# Substitutions in a minibinder against adenosylmethionine decarboxylase

Target, adenosylmethionine decarboxylase from the DPANN group: MKMGMGTHLLVNLYGCPVELLKKSKLVLKLLNETVKEAKLHKVGESEHQFKPYGATAFVLLAESHISIHTWPEKNGMAALDIFTCGKEGDAYEAFKVLTKKFKPTKIEIKRVKR

Starting binder, 82 residues: DDEIKKKLNELADYMFDVFPDPSDDVQYLKFLLFQMMITYDDIKEASKKGDDKKVKKLLKLARKYFNKFVKLFEKGMKEKNQ

This is the structural model for those sequences.
């Protein structure tokens, strides 16, 4: 039996509709919807608006987090960290919902077990 | 929970285990896998609602993703051996 500290997905999204990535409040809203639909327990959040567009957003989970940084001007690019401390399926569930919300046309994803 | 969801999660685990530093082709395989997982969830929801027309549509979509995945799997295995 092996006990890990969690599953960490390192995610690059490409080709997201630019309007989804411009404003930090919308990006954060999509993260909050992701957390809710993936049935994860949110305990906090933060966001930062870059000029003229682009965002950093962070949702703190009971034992982990989801973070995003967006570059709408670079072919709708975003980078995410998805860290969950429960079952590996929790991270996969979050990623599934993220792709439905952010609508990328191409992804790069790596998994690191902690 | 259900057996199919467990097997899809196991396949995802396998893909990450076997391809820790994946090529673009392998990344597309992972994308297709997650699309199949999404489609399976959607089939379950439509079936629960008795929406037989939607279930038929989604099964067709699931078959398309599966066929693409199988066709491209050879490229991923070839890359791992390089």
């Amino acid at each position: 039996m092996k006990m890990g500290m969690g599953t960490h997905l390192l995610v690059n999204l490409y080709g997201c509709p630019v309007e989804l990535l411009k404003k930090s409040k919308l990006v954060l809203k999509l993260l909050n919807e992701t957390v809710k639909e993936a049935k994860l327990h949110k305990v906090g959040e933060s966001e930062h608006q870059f000029k003229p567009y682009g965002a950093t957003a962070f949702v703190l989970l009971a034992e982990s987090h989801i973070s995003i940084h967006t570059w709408p001007e670079k072919n709708g690019m975003a980078a995410l960290d998805i860290f969950t401390c429960g079952k590996e399926g929790d991270a996969y569930e979050a990623f599934k919902v993220l792709t439905k919300k952010f609508k990328p046309t191409k992804i790069e994803i790596k998994r690191v077990k902690r | 929970d259900d057996e199919i969801k467990k097997k899809l999660n196991e396949l995802a685990d396998y893909m990450f285990d076997v391809f820790p530093d994946p090529s673009d082709d392998v990344q597309y395989l992972k994308f297709l896998l997650f699309q199949m997982m999404i489609t399976y969830d959607d089939i379950k929801e439509a079936s629960k609602k008795g929406d037989d027309k939607k279930v038929k549509k989604l099964l067709k979509l699931a078959r398309k993703y599966f066929n693409k995945f199988v066709k491209l799997f050879e490229k991923g295995m070839k890359e791992k051996n390089q």

The target site pairs a helix, bearing E88, Y92, E93, F95, K96 and K100, with a strand bearing I107, I109, K110 and R111. The binder covers it with two helices and their connecting loop. All structures and binding effects here, however plausible, are computed predictions, not measurements.

Each step modifies the running best, and only substitutions described as kept carry forward.

## Step 1: D13H/F16Y

Q: D13H/F16Y would impair recognition of the target. True?

A: True, predicted recognition is greatly impaired. On binder helix 1, D13 pairs with target R111 and hydrogen-bonds to Y92, while F16 rests against target Y92, I109, K110 and R111. The variant cannot be placed reliably, so lost charge pairing and a poorly accommodated hydroxyl are only possible causes.

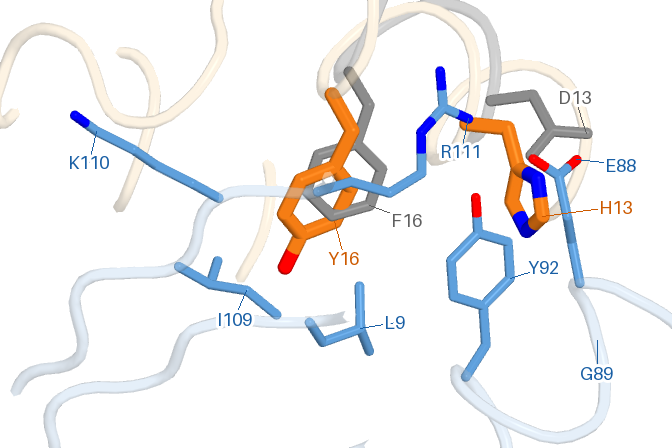
D13H/F16Y overlaid on the earlier pose near target Y92 and R111, with old side chains gray, new ones orange and target residues blue. Each close-up shows one of several predicted models, with close polar atoms joined by dashes; the text follows the consensus of the predictions, so the two can differ.

## Step 2: D13N/D21E

Q: Will the target be bound less tightly after D13N/D21E?

A: Yes, less tightly, by prediction. Asparagine removes the charge facing target R111, and glutamate lengthens the loop side chain that pairs with target K110. No dependable complex emerges to show which matters.

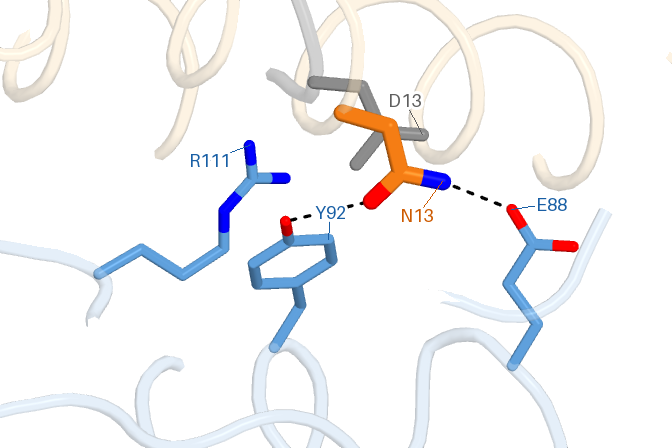
D13N beside target E88, Y92 and R111.

## Step 3: N9H/D13S

Q: True or false: compared with the running best, N9H/D13S changes binding very little.

A: False; predicted binding improves greatly, and both substitutions are kept. Binder N9 only grazes the target, whereas H9 lies against target G89, Y92 and E93 and hydrogen-bonds to E93. Binder S13 trades a salt bridge for hydrogen bonds to target E88 and R111. Fuller coverage of the helix and relief of repulsion from E88 may both contribute.

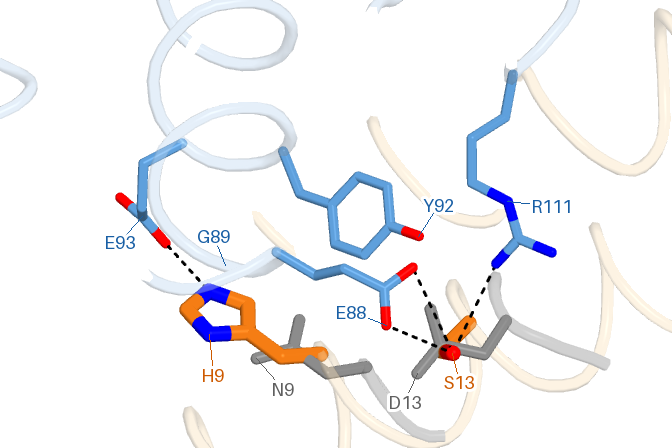
N9H/D13S among target E88, G89, Y92, E93 and R111.

## Step 4: F34Y/M37Y

Q: F34Y/M37Y would impair recognition. True?

A: True, modelled recognition suffers badly. On binder helix 2, F34 nestles among target Y92, F95 and K96, with M37 alongside. The variant's position is uncertain, but two polar-tipped rings may fit this largely nonpolar patch poorly.

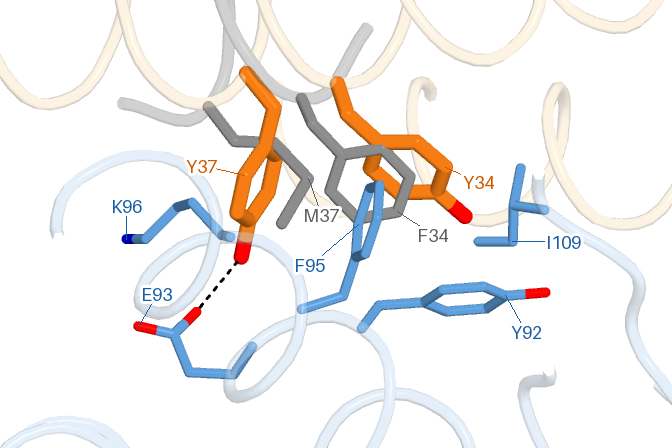
F34Y/M37Y near target Y92, F95 and K96.

## Step 5: F16W/I38D

Q: Will the target be bound less tightly after F16W/I38D?

A: Yes, far less tightly in the prediction, with no trustworthy arrangement. Tryptophan may crowd the space beside target Y92 and I109. Aspartate, despite its complementary charge, lacks the nonpolar surface that binder I38 lays against target K96 and K100.

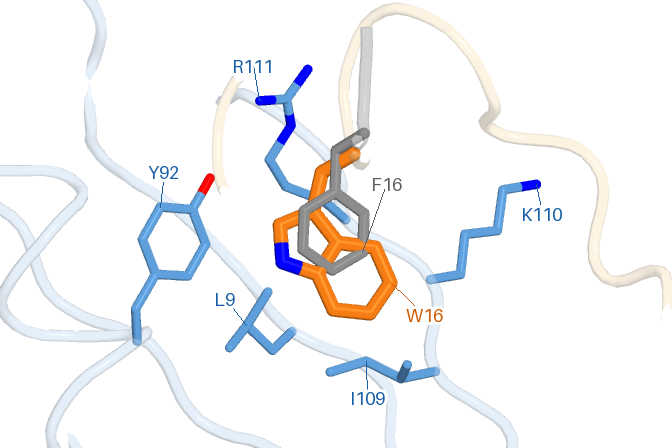
F16W overlaid on the earlier pose near target Y92, I109 and R111.

## Step 6: Q27N

Q: True or false: Q27N changes binding very little.

A: False; computed binding improves, and Q27N is kept. The shorter amide on binder helix 2 preserves the hydrogen bond to the target's I109 backbone and the contact with E108, while adding I107. It probably fits the strand more snugly. Elsewhere, binder D21 gains a salt bridge to target K110, though binder S13 and K30 each lose a hydrogen bond.

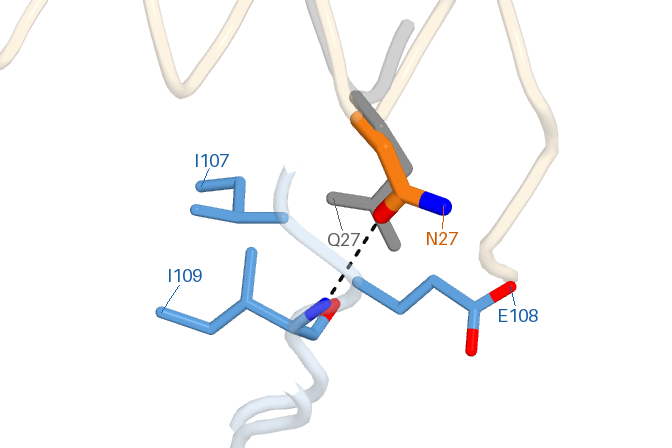
Q27N beside target I107, E108 and I109.

## Step 7: K30R/M37F

Q: K30R/M37F would impair recognition. True?

A: True, recognition is predicted to weaken. Binder R30 still touches target I109 and adds a hydrogen bond to its backbone, while F37 meets target K96 as methionine does. These contacts do not explain the decline, although binder D24 now sits near target E108 and may repel it.

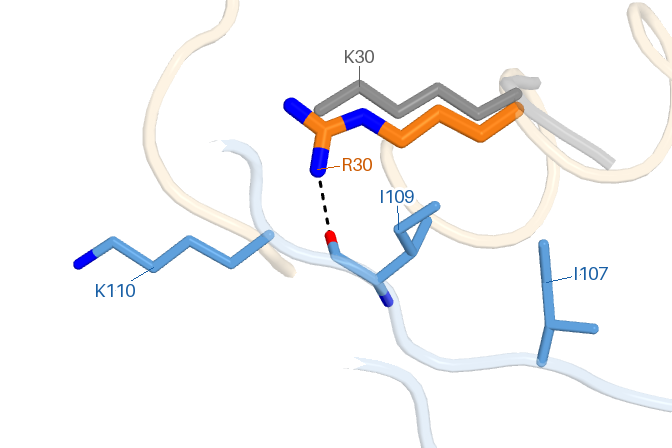
K30R near target I107, I109 and K110.

## Step 8: H9F/N27Q

Q: Will the target be bound less tightly after H9F/N27Q?

A: Yes, much less tightly, as modelled. Binder F9 covers target G89, Y92 and E93 but cannot supply histidine's hydrogen bond to E93. N27Q undoes the earlier gain and gives up contact with target I107, so both substitutions probably cost something.

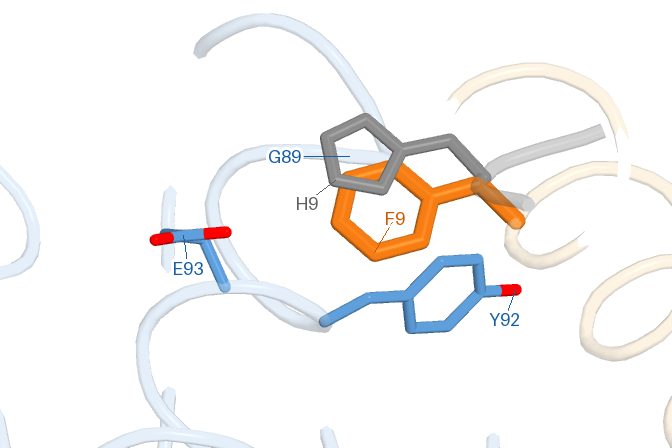
H9F against target G89, Y92 and E93.

## Step 9: H9F/N27S

Q: True or false: H9F/N27S changes binding very little.

A: False; predicted binding deteriorates sharply. The hydrogen bond to target E93 disappears again. Binder S27 bonds to the backbone of target I107 instead of I109 and no longer rests against I107 and E108, suggesting that serine is too small.

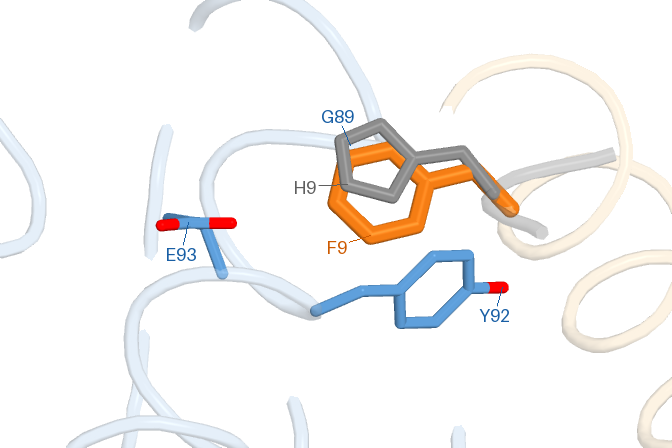
H9F beside target G89, Y92 and E93.

## Step 10: F34T/D42Y

Q: F34T/D42Y would impair recognition. True?

A: True, and the expected loss is large. Binder T34 reaches target F95 but not Y92 or K96, and Y42 merely brushes target K100, where aspartate forms a salt bridge. Losing either the nonpolar coverage or the charge pair could be responsible.

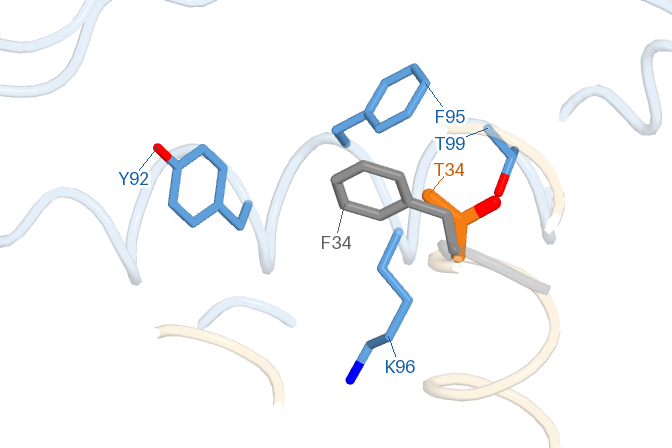
F34T near target Y92, F95, K96 and T99.

## Step 11: S13E/D21K

Q: Will the target be bound less tightly after S13E/D21K?

A: Yes, the prediction is for looser binding. Binder E13 gains salt bridges to target R111 and K113 but returns negative charge beside E88. Binder D17 loses its pairing with target K113, and D21K removes the one with target K110. The new bridges apparently fail to cover these costs.

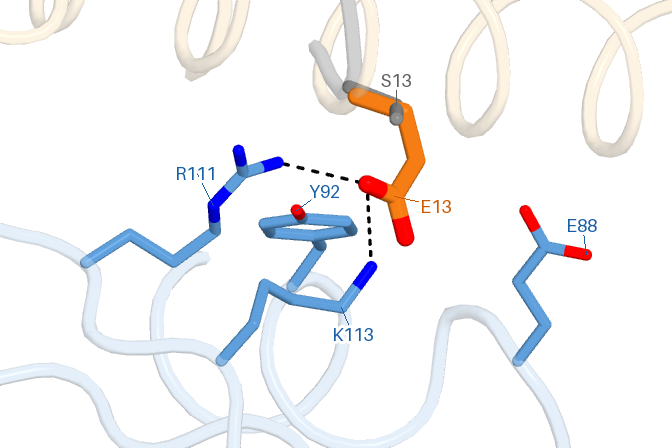
S13E among target E88, Y92, R111 and K113.

## Step 12: F16E/N27Y

Q: True or false: F16E/N27Y changes binding very little.

A: False; computed binding falls steeply, and the binder finds no convincing placement. Glutamate puts charge where a ring covers target Y92 and I109, and tyrosine replaces a compact amide against the strand. Either could disrupt the fit.

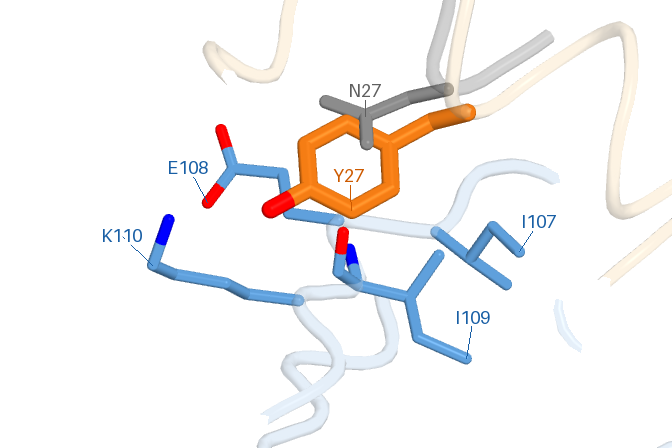
N27Y overlaid on the earlier pose near target I107, E108 and I109.

## Step 13: K5T/M15I

Q: K5T/M15I would impair recognition. True?

A: Not true; predicted recognition improves, and both are kept. Threonine gives up binder K5's salt bridge to target E93 but removes a positive charge near K96. Binder position 15 has no lasting target contact before or after. The benefit may be indirect, as binder I38 now reaches target T99 and binder D41 settles against target K96.

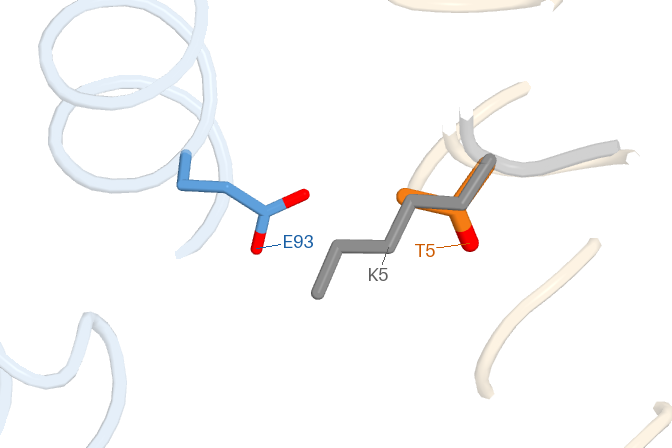
K5T near target E93.

## Step 14: F16W/I38Y

Q: Will the target be bound less tightly after F16W/I38Y?

A: Yes, far less tightly, by prediction. Binder W16 retains phenylalanine's partners and adds target L9, but Y38 loses target T99. The salt bridge from binder D21 to target K110 also goes, so the larger rings may disturb neighbouring contacts.

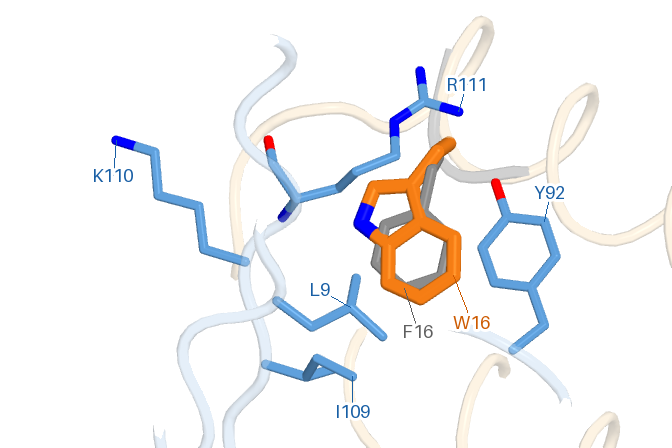
F16W among target L9, Y92, I109 and R111.

## Step 15: H9S/F34L

Q: True or false: H9S/F34L changes binding very little.

A: False; modelled binding deteriorates greatly. Binder S9 hardly reaches the target helix and makes no hydrogen bond to its E93, while L34 exchanges target Y92 for T99. Both smaller side chains plausibly loosen the hold on this helix.

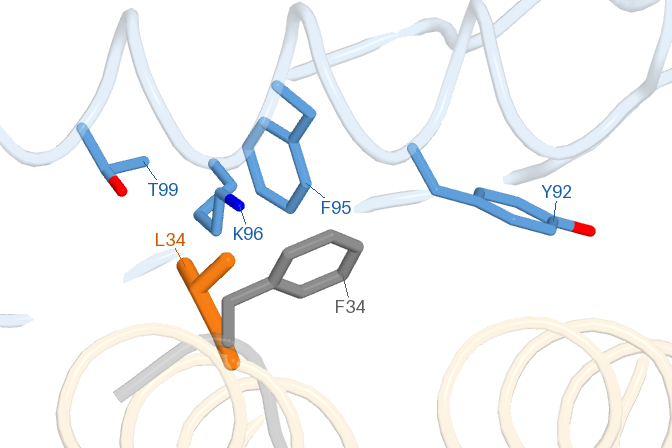
F34L near target Y92, F95, K96 and T99.

## Step 16: S23T/K30H

Q: S23T/K30H would impair recognition. True?

A: Not true; predicted recognition stays about level, so the running best stands. Binder loop position 23 makes no persistent target contact either way, and H30 leans on target I109 as lysine does. Gains and losses elsewhere seem to cancel.

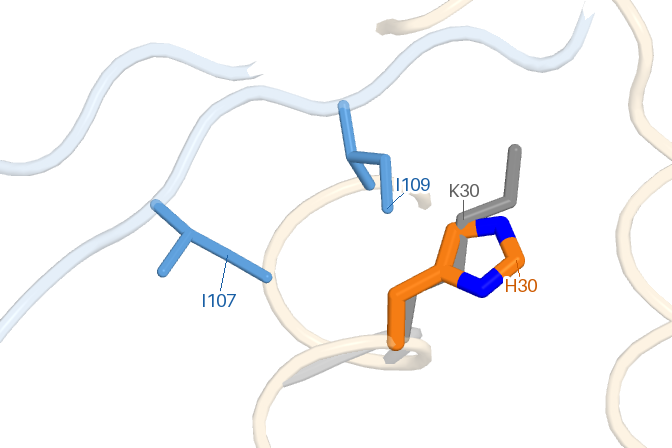
K30H beside target I107 and I109.

## Step 17: N27W

Q: Will the target be bound less tightly after N27W?

A: Yes, much less tightly in the model. The binder shifts, and its W27 meets target L10, V11, N12 and A79, abandoning the hydrogen bond to I109. Tryptophan appears too bulky for the original spot.

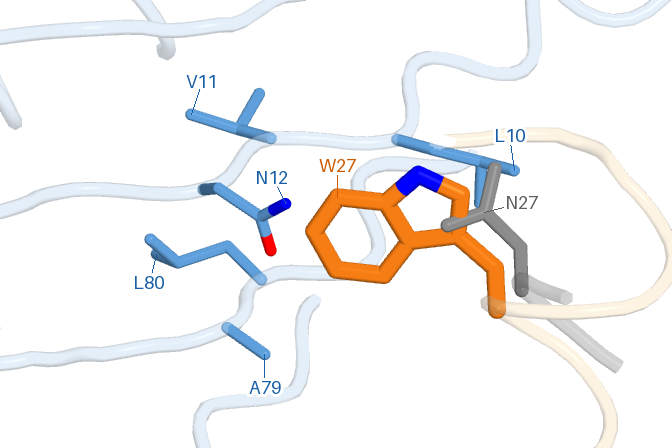
N27W with the old binder overlaid on the new pose, near target L10, V11, N12 and A79.

## What this target wants

The overall best carries K5T/N9H/D13S/M15I/Q27N. Its interface is confidently modelled, and it is predicted to bind far better than the start.

Final sequence: DDEITKKLHELASYIFDVFPDPSDDVNYLKFLLFQMMITYDDIKEASKKGDDKKVKKLLKLARKYFNKFVKLFEKGMKEKNQ

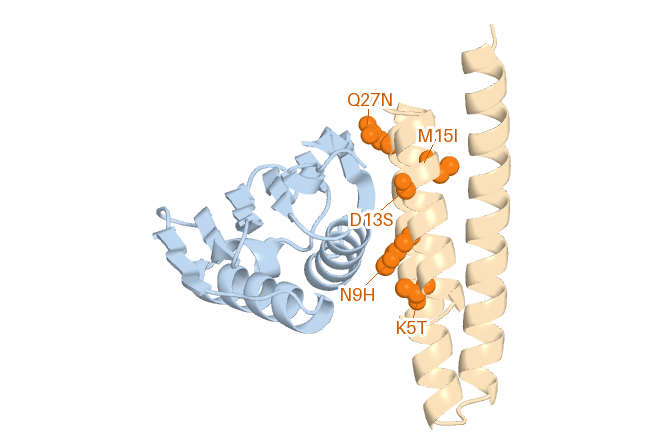
The final complex, with the target pale blue, the binder pale orange and side chains that differ from the start as orange spheres.

The predictions favor a nonpolar centre: binder F16 and F34 around target Y92, and binder I38 along target K96 and K100. Around it they favor well-fitted hydrogen bonders, with binder H9 facing target E93, S13 between target E88 and R111, and N27 on the target's I109 backbone. Binder D17, D21, D41 and D42 complement the target's lysines and arginine.

They disfavor tryptophan at binder position 27, and variants that replace either central phenylalanine, lose histidine's hydrogen bond or return an acid to position 13. Only position 27 is varied alone, so the other preferences are inferred from contacts and paired substitutions.